Client: The target is an endonuclease domain-containing protein from Microbacteriaceae, possibly just one domain of it, and the binder is a nanobody.

Target sequence: MVRFRLRRLGIGVRCQVTIGGVGRVDFVIGDCLILEADGGTHDGDGRHRDRVRDATAMALGFVTLRFDTAQILHDWPLVEAAVLAALDRGLHLSV

Starting nanobody: QVQLQESGGGLVQPGGSLRLSCAASGTTLSIDLLGWYRQAPGKERELVASIGSRIKNLYAESVEGRFTISRDNVKNTLYLQMNSLKPEDTAMYYCRDLDSGSWGQGTQVTVSS

Structure prediction before any mutation:
Amino acid sequence: MVRFRLRRLGIGVRCQVTIGGVGRVDFVIGDCLILEADGGTHDGDGRHRDRVRDATAMALGFVTLRFDTAQILHDWPLVEAAVLAALDRGLHLSV
Amino acid sequence: QVQLQESGGGLVQPGGSLRLSCAASGTTLSIDLLGWYRQAPGKERELVASIGSRIKNLYAESVEGRFTISRDNVKNTLYLQMNSLKPEDTAMYYCRDLDSGSWGQGTQVTVSS
């Protein structure tokens, strides 16, 4: 759904990308913009692991946008606006 | 508070044209990421076109080549030029400031013979 919706705006998206030191992420846009859809457990351990992954990715030069599956399914304009704002700020481009 | 007001909607025949306007107050449109959305009955609200400060104008695949988004920084106004209109373009059209998340009230476009 995410790739399909963004592709219809002309935004290329790579899916299920393995990044050394981080692991597999749901989507990458451009060089370094990660988009994660949280579809799993959201307990305290899960949120901690997500924060650790995001911080690790940041140290490696990535920027992560993280959304709940509910936002993607039921508030796509929110997700879409965040992605477009990130692109407009150049956050998908290598430094 | 950002206030957005759309105008220019109406009834038009297939193949016709309309230009929508969105007047803004409480913001400066020249640097914001802006967009036009539409919602047809029974469908989700969808992005039709966006205009930013750094990225190229983006268009939904269904309107590419027919619609043109633009802005006039002097008038603080966002536009959507809609050409070669089709019945499937019938919807309520909303402007949005994507930076603030503000929506306009909407203007109805109806394409019917």
């Amino acid at each position: 759904m995410v790739r399909f919706r963004l592709r219809r705006l002309g935004i290329g998206v790579r899916c299920q990308v393995t990044i050394g030191g981080v692991g597999r992420v749901d989507f990458v846009i451009g060089d370094c913009l990660i988009l994660e859809a949280d579809g799993g457990t959201h307990d305290g351990d899960g949120r901690h692991r997500d924060r650790v992954r995001d911080a690790t990715a940041m140290a490696l030069g990535f920027v992560t946008l993280r959304f709940d599956t509910a936002q993607i399914l039921h508030d796509w304009p929110l997700v879409e606006a965040a992605v477009l704002a990130a692109l407009d700020r150049g956050l998908h481009l290598s430094v | 508070q950002v206030q957005l007001q759309e105008s220019g909607g109406g009834l038009v025949q297939p193949g016709g044209s309309l230009r929508l306007s969105c007047a803004a107050s409480g913001t400066t449109l020249s640097i914001d990421l802006l967009g036009w959305y539409r919602q047809a009955p029974g469908k989700e609200r969808e992005l039709v076109a966006s205009i930013g400060s750094r990225i190229k104008n983006l268009y939904a695949e269904s309107v590419e080549g027919r619609f043109t988004i633009s802005r006039d920084n002097v008038k603080n106004t966002l536009y959507l030029q809609m050409n070669s209109l089709k019945p499937e373009d019938t919807a309520m059209y909303y402007c949005r400031d994507l930076d603030s998340g503000s929506w306009g009230q909407g203007t109805q476009v109806t394409v019917s013979s």

Where do they meet?

Consultant: On a mostly helical surface, covering roughly Arg5 to Gly10 and Pro77 to Arg89 of the target. All structures and binding changes here are computed predictions, not measurements. Numbering runs sequentially along each chain, with no antibody scheme.

Client: The first trial is T28D+I55G. How does it compare with the start?

Consultant: Thr28, in the binder's CDR1 loop, has no lasting target contact. Ile55, in CDR2, rests against the target's Leu87 and Asp88 and hydrogen-bonds to Asp88 through its own backbone. The pair ranks higher and becomes the baseline, the best design so far, on which further substitutions are made. Asp28 also stays out of contact. Gly55 gives up the packing but adds a backbone-to-backbone hydrogen bond with Asp88, and the binder's Leu58 now meets the target's Leu84. Glycine may let the loop settle closer, though this trial cannot separate the substitutions.

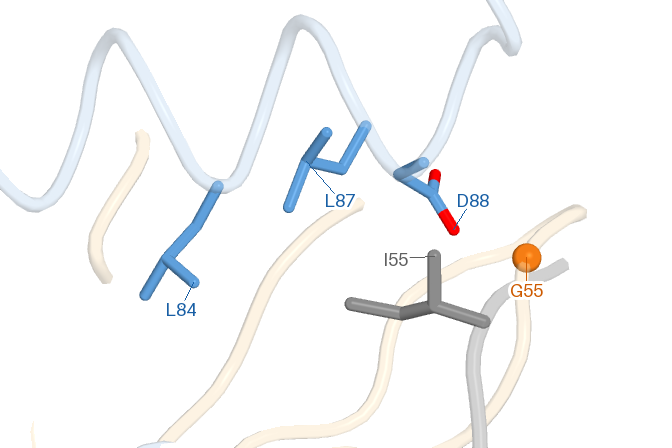
I55G beside the target's Leu84, Leu87 and Asp88, with the old side chain in gray, the new residue in orange and target residues in blue. Throughout, dashed lines are the polar contacts of just the one model drawn; the discussion ignores those that don't recur across predictions.

Client: What about G55V+Y59L?

Consultant: Gly55 has those backbone bonds to the target's Asp88, while Tyr59 only grazes the target's Arg8, Leu9 and Gly10. The pair is predicted to diminish binding sharply. No reliable bound arrangement emerges, so there are no new contacts to read. Branched valine may crowd the loop, but Y59L could contribute.

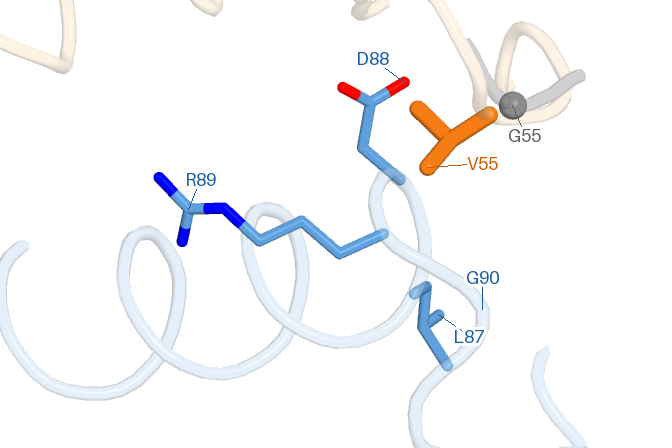
G55V, overlaid on the baseline pose, near the target's Leu87, Asp88 and Arg89.

Client: How does R54Y+G55I fare?

Consultant: Both binder residues bond to the target's Asp88 through their backbones, and Arg54 also lies against it. This variant ranks far lower and cannot be placed with confidence. An aromatic ring next to a branched side chain might distort the backbone that holds Asp88.

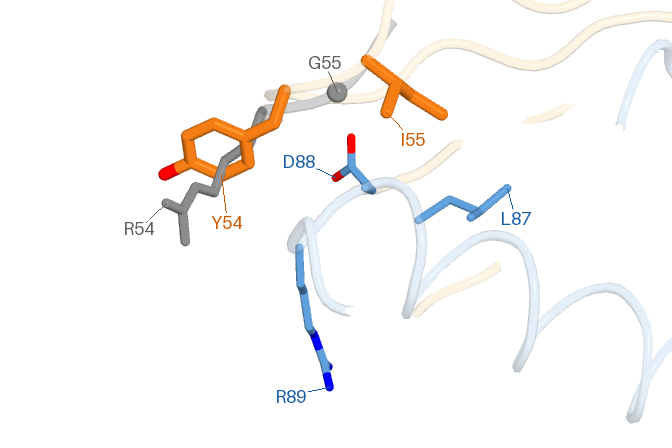
R54Y+G55I with the target's Leu87, Asp88 and Arg89.

Client: And S50H+L58F?

Consultant: In CDR2, Ser50 brushes the target's Leu84 and Leu58 sits against it. Predicted binding is greatly diminished, and the docking is uncertain. Both substitutions introduce rings, perhaps more bulk than the space around Leu84 allows.

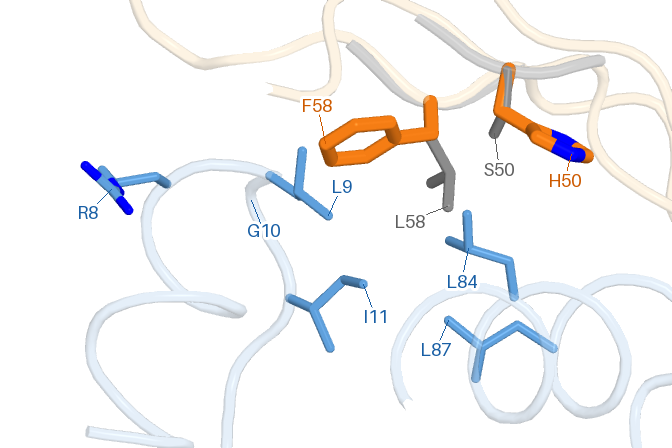
S50H+L58F, superimposed on the baseline pose, near the target's Leu9, Ile11, Leu84 and Leu87.

Client: What happens with L33G+S53N?

Consultant: Leu33, in CDR1, covers the target's Leu84 and Ala85. Ser53, in CDR2, hydrogen-bonds to the target's Asp88 through both backbone and side chain. The design ranks far lower, with no dependable pose. Glycine would remove a nonpolar contact and asparagine would change the hydrogen-bond geometry, so either could be responsible.

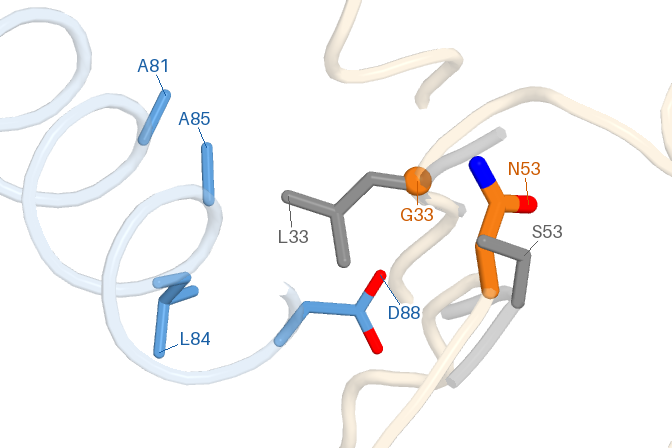
L33G+S53N, laid onto the baseline pose, with the target's Leu84, Ala85 and Asp88.

Client: What does G55I+L98Y do?

Consultant: Gly55 bonds to the target's Asp88, and Leu98, in CDR3, nestles against the target's Ala81 and Leu84. The combination is predicted to diminish binding severely, leaving no trustworthy complex. Tyrosine may be too large and polar for that patch, but the loss of glycine could be enough by itself.

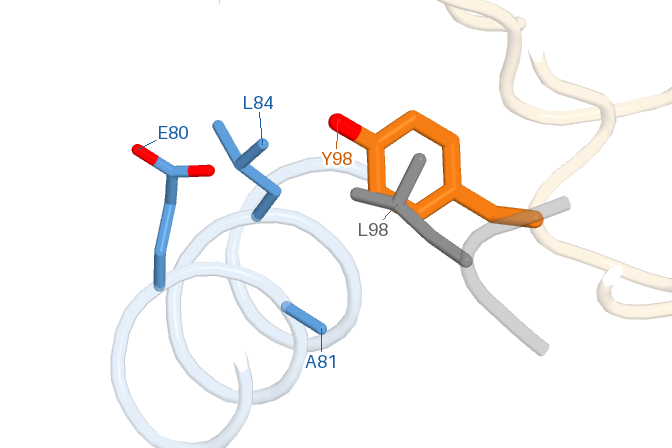
L98Y beside the target's Glu80, Ala81 and Leu84.

Client: And S53N+L98W?

Consultant: Ser53 engages the target's Asp88, and Leu98 its Ala81 and Leu84. This ranks far lower, and its placement is unresolved. Tryptophan might overfill the patch, although S53N also appears in an earlier losing pair, so the cause stays open.

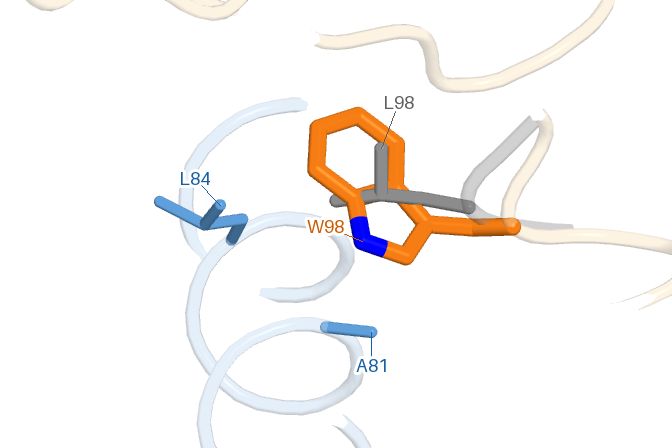
L98W, overlaid on the baseline pose, with the target's Ala81 and Leu84.

Client: How about L58I alone?

Consultant: Leu58 leans on the target's Leu84. The substitution is predicted to boost binding and joins T28D+I55G in the baseline. Ile58 touches the same residue, and the binder's Arg54 now lies near the target's Arg89, a normally unfavorable pairing of positive charges. The contacts don't explain the gain; isoleucine's shape may simply fit better.

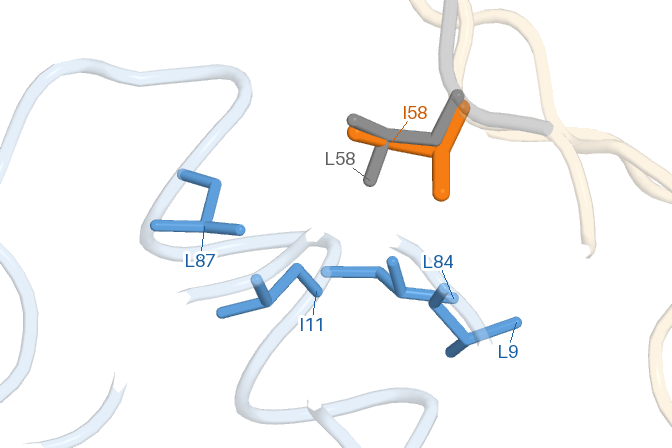
L58I among the target's Leu9, Ile11, Leu84 and Leu87.

Client: What comes of S53V?

Consultant: Ser53 offers its backbone and hydroxyl to the target's Asp88. With valine, the design ranks far lower and has no convincing pose. Valine lacks the hydroxyl and would put nonpolar bulk beside a carboxylate, which plausibly accounts for the drop.

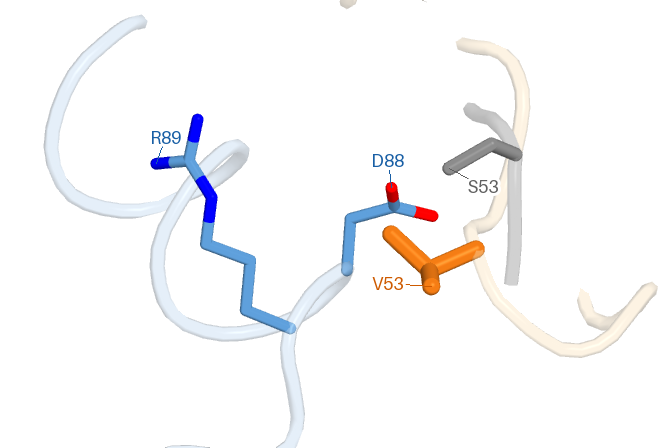
S53V, superimposed on the baseline pose, beside the target's Asp88 and Arg89.

Client: And L33N?

Consultant: Leu33 lies across the target's Leu84 and Ala85. Replacing it is predicted to diminish binding greatly. The nanobody shifts, and Asn33 only skims the target's Ala85 and Asp88. A polar amide is probably a poor partner for the nonpolar surface that leucine covers.

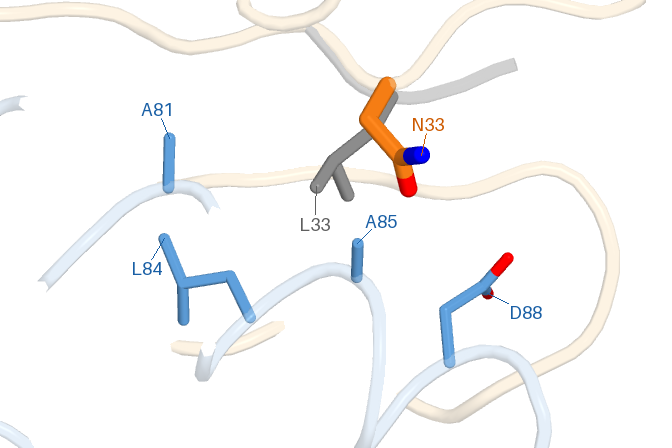
L33N with the target's Ala81, Leu84, Ala85 and Asp88.

Client: Where does L33V+I58V land?

Consultant: Leu33 and Ile58 both meet the target's Leu84, and Leu33 also reaches its Ala85. The pair ranks far lower, without a reliable docking. Both replacements are nonpolar but shorter, which suggests that reach matters at one or both positions.

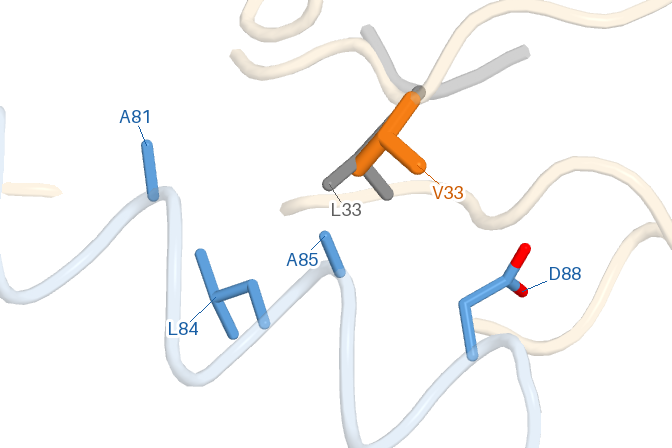
L33V, laid onto the baseline pose, near the target's Leu84 and Ala85.

Client: What about G55I by itself?

Consultant: Gly55 holds the target's Asp88 through backbone bonds. Restoring isoleucine is predicted to diminish binding sharply, and no credible pose remains. This isolates the preference for glycine, possibly for its small size or backbone freedom. Isoleucine does make contacts in the starting design, however, so its cost may depend on the rest of the sequence.

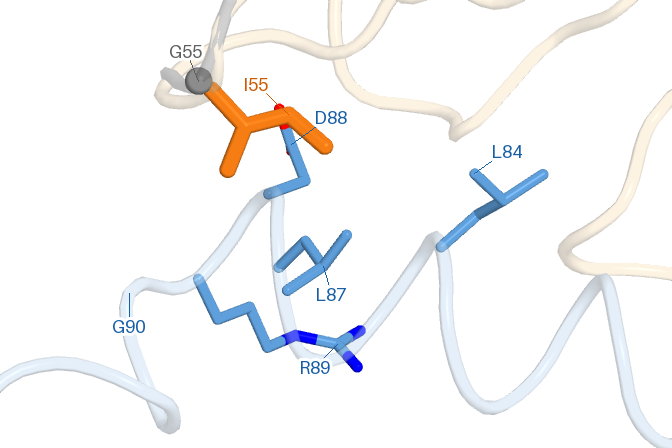
G55I, overlaid on the baseline pose, near the target's Leu87, Asp88 and Arg89.

Client: How does S53T+I58V compare?

Consultant: Ser53 bonds to the target's Asp88, and Ile58 contacts its Leu84. The variant ranks far lower, with its binding mode undetermined. Threonine keeps a hydroxyl, so its extra methyl may crowd the loop, or the shorter Val58 may be at fault.

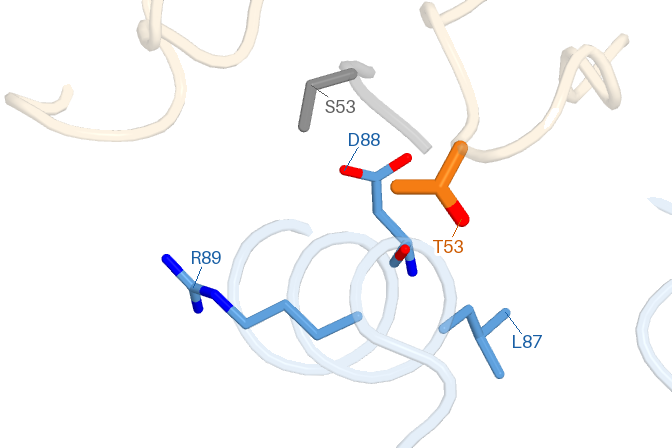
S53T, superimposed on the baseline pose, with the target's Leu87, Asp88 and Arg89.

Client: And L98M+D99T?

Consultant: Leu98 touches the target's Ala81 and Leu84, while its CDR3 neighbor Asp99 has no persistent contact. The pair ranks higher and is carried into the baseline. Met98 rests on Ala81 alone, Thr99 makes no lasting contact, and the binder's Arg54 is no longer close to the target's Arg89. Flexible methionine, the removal of a negative charge or the eased repulsion might help, but neither substitution can take the credit alone.

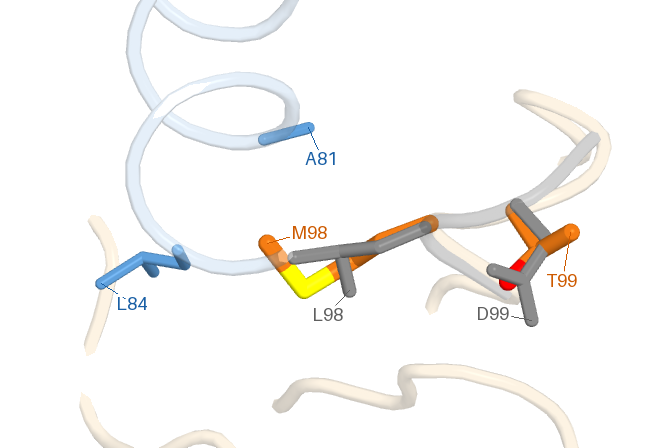
L98M+D99T with the target's Ala81 and Leu84.

Client: What happens with I58L+R96S?

Consultant: Ile58 sits on the target's Leu84. Arg96, in CDR3, lies against the target's Pro77 and hydrogen-bonds to its backbone. The pair is predicted to diminish binding, so the baseline stays. Leu58 reaches the target's Leu9 and Ile11 as well as Leu84, but Ser96 loses touch with the target. Losing arginine's hold may matter, yet leucine already ranks lower than isoleucine at binder position 58, so both could contribute.

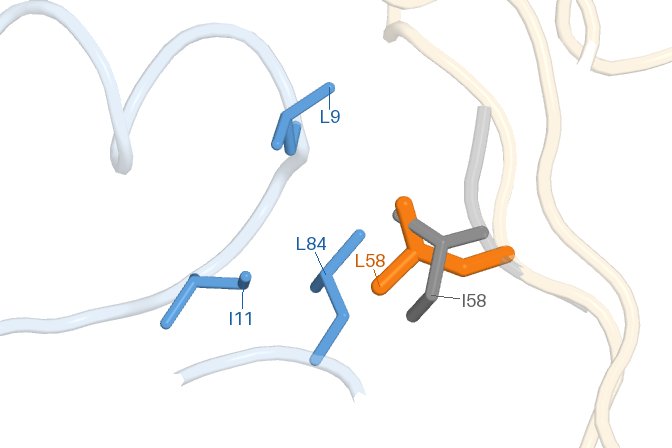
I58L beside the target's Leu9, Ile11 and Leu84.

Client: What about S50W+I58V?

Consultant: Ser50 is in only glancing contact with the target's Leu84, which Ile58 presses against. This design ranks far lower. Trp50 lies on the target's Leu84 and Asp88, and Val58 on its Leu9 and Leu84. Meanwhile the binder's Leu33 loses Leu84, and its Gly55 loses the bonds to Asp88. Tryptophan probably wedges those contacts apart, although I58V is never tested alone and every pair containing it ranks far lower.

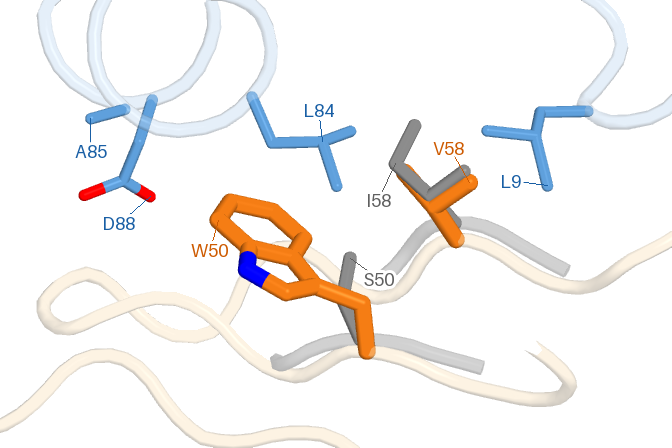
S50W+I58V with the target's Leu9, Leu84, Ala85 and Asp88.

Client: Which design is best overall?

Consultant: The one carrying T28D+I55G+L58I+L98M+D99T. It ranks far higher than the start, with moderate confidence in its predicted interface.

Final sequence: QVQLQESGGGLVQPGGSLRLSCAASGTDLSIDLLGWYRQAPGKERELVASIGSRGKNIYAESVEGRFTISRDNVKNTLYLQMNSLKPEDTAMYYCRDMTSGSWGQGTQVTVSS

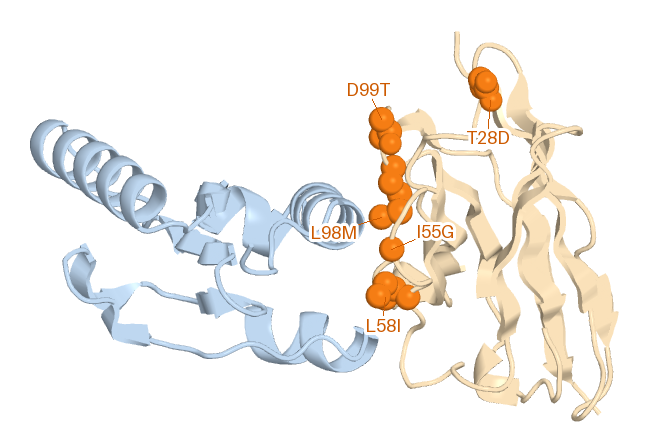
The whole final complex, with the target in pale blue, the binder in pale orange and the side chains that differ from the start as orange spheres.

Client: So what does this target want from a binder?

Consultant: The predictions favor a CDR2 backbone that hydrogen-bonds to the target's Asp88 from binder positions 53 to 55, with small, polar serine at 53 and glycine at 55. Alongside, they favor medium-sized nonpolar side chains over the target's Ala81, Leu84 and Ala85: the binder's Leu33, Ile58 and Met98, the last tested only together with Thr99.

Around that core, the binder's Arg96 and Trp103 meet the target's Pro77, Tyr37 bonds to the target's Glu80, and Leu47 covers the target's Leu9 and Glu80. The binder's Glu44 and Glu61 form salt bridges with the target's Arg5 and Arg7, respectively. Of these binder residues only Arg96 is varied, so the case for the others rests on modelled contacts.

The predictions argue against valine at binder position 53, isoleucine at 55 and asparagine at 33. Less certainly, because the evidence comes from pairs, they discourage rings at 50, 58 and 98, and shorter side chains at 33, 58 and 96. Added packing does not appear to pay when it displaces the existing hold on the target's Leu84 and Asp88.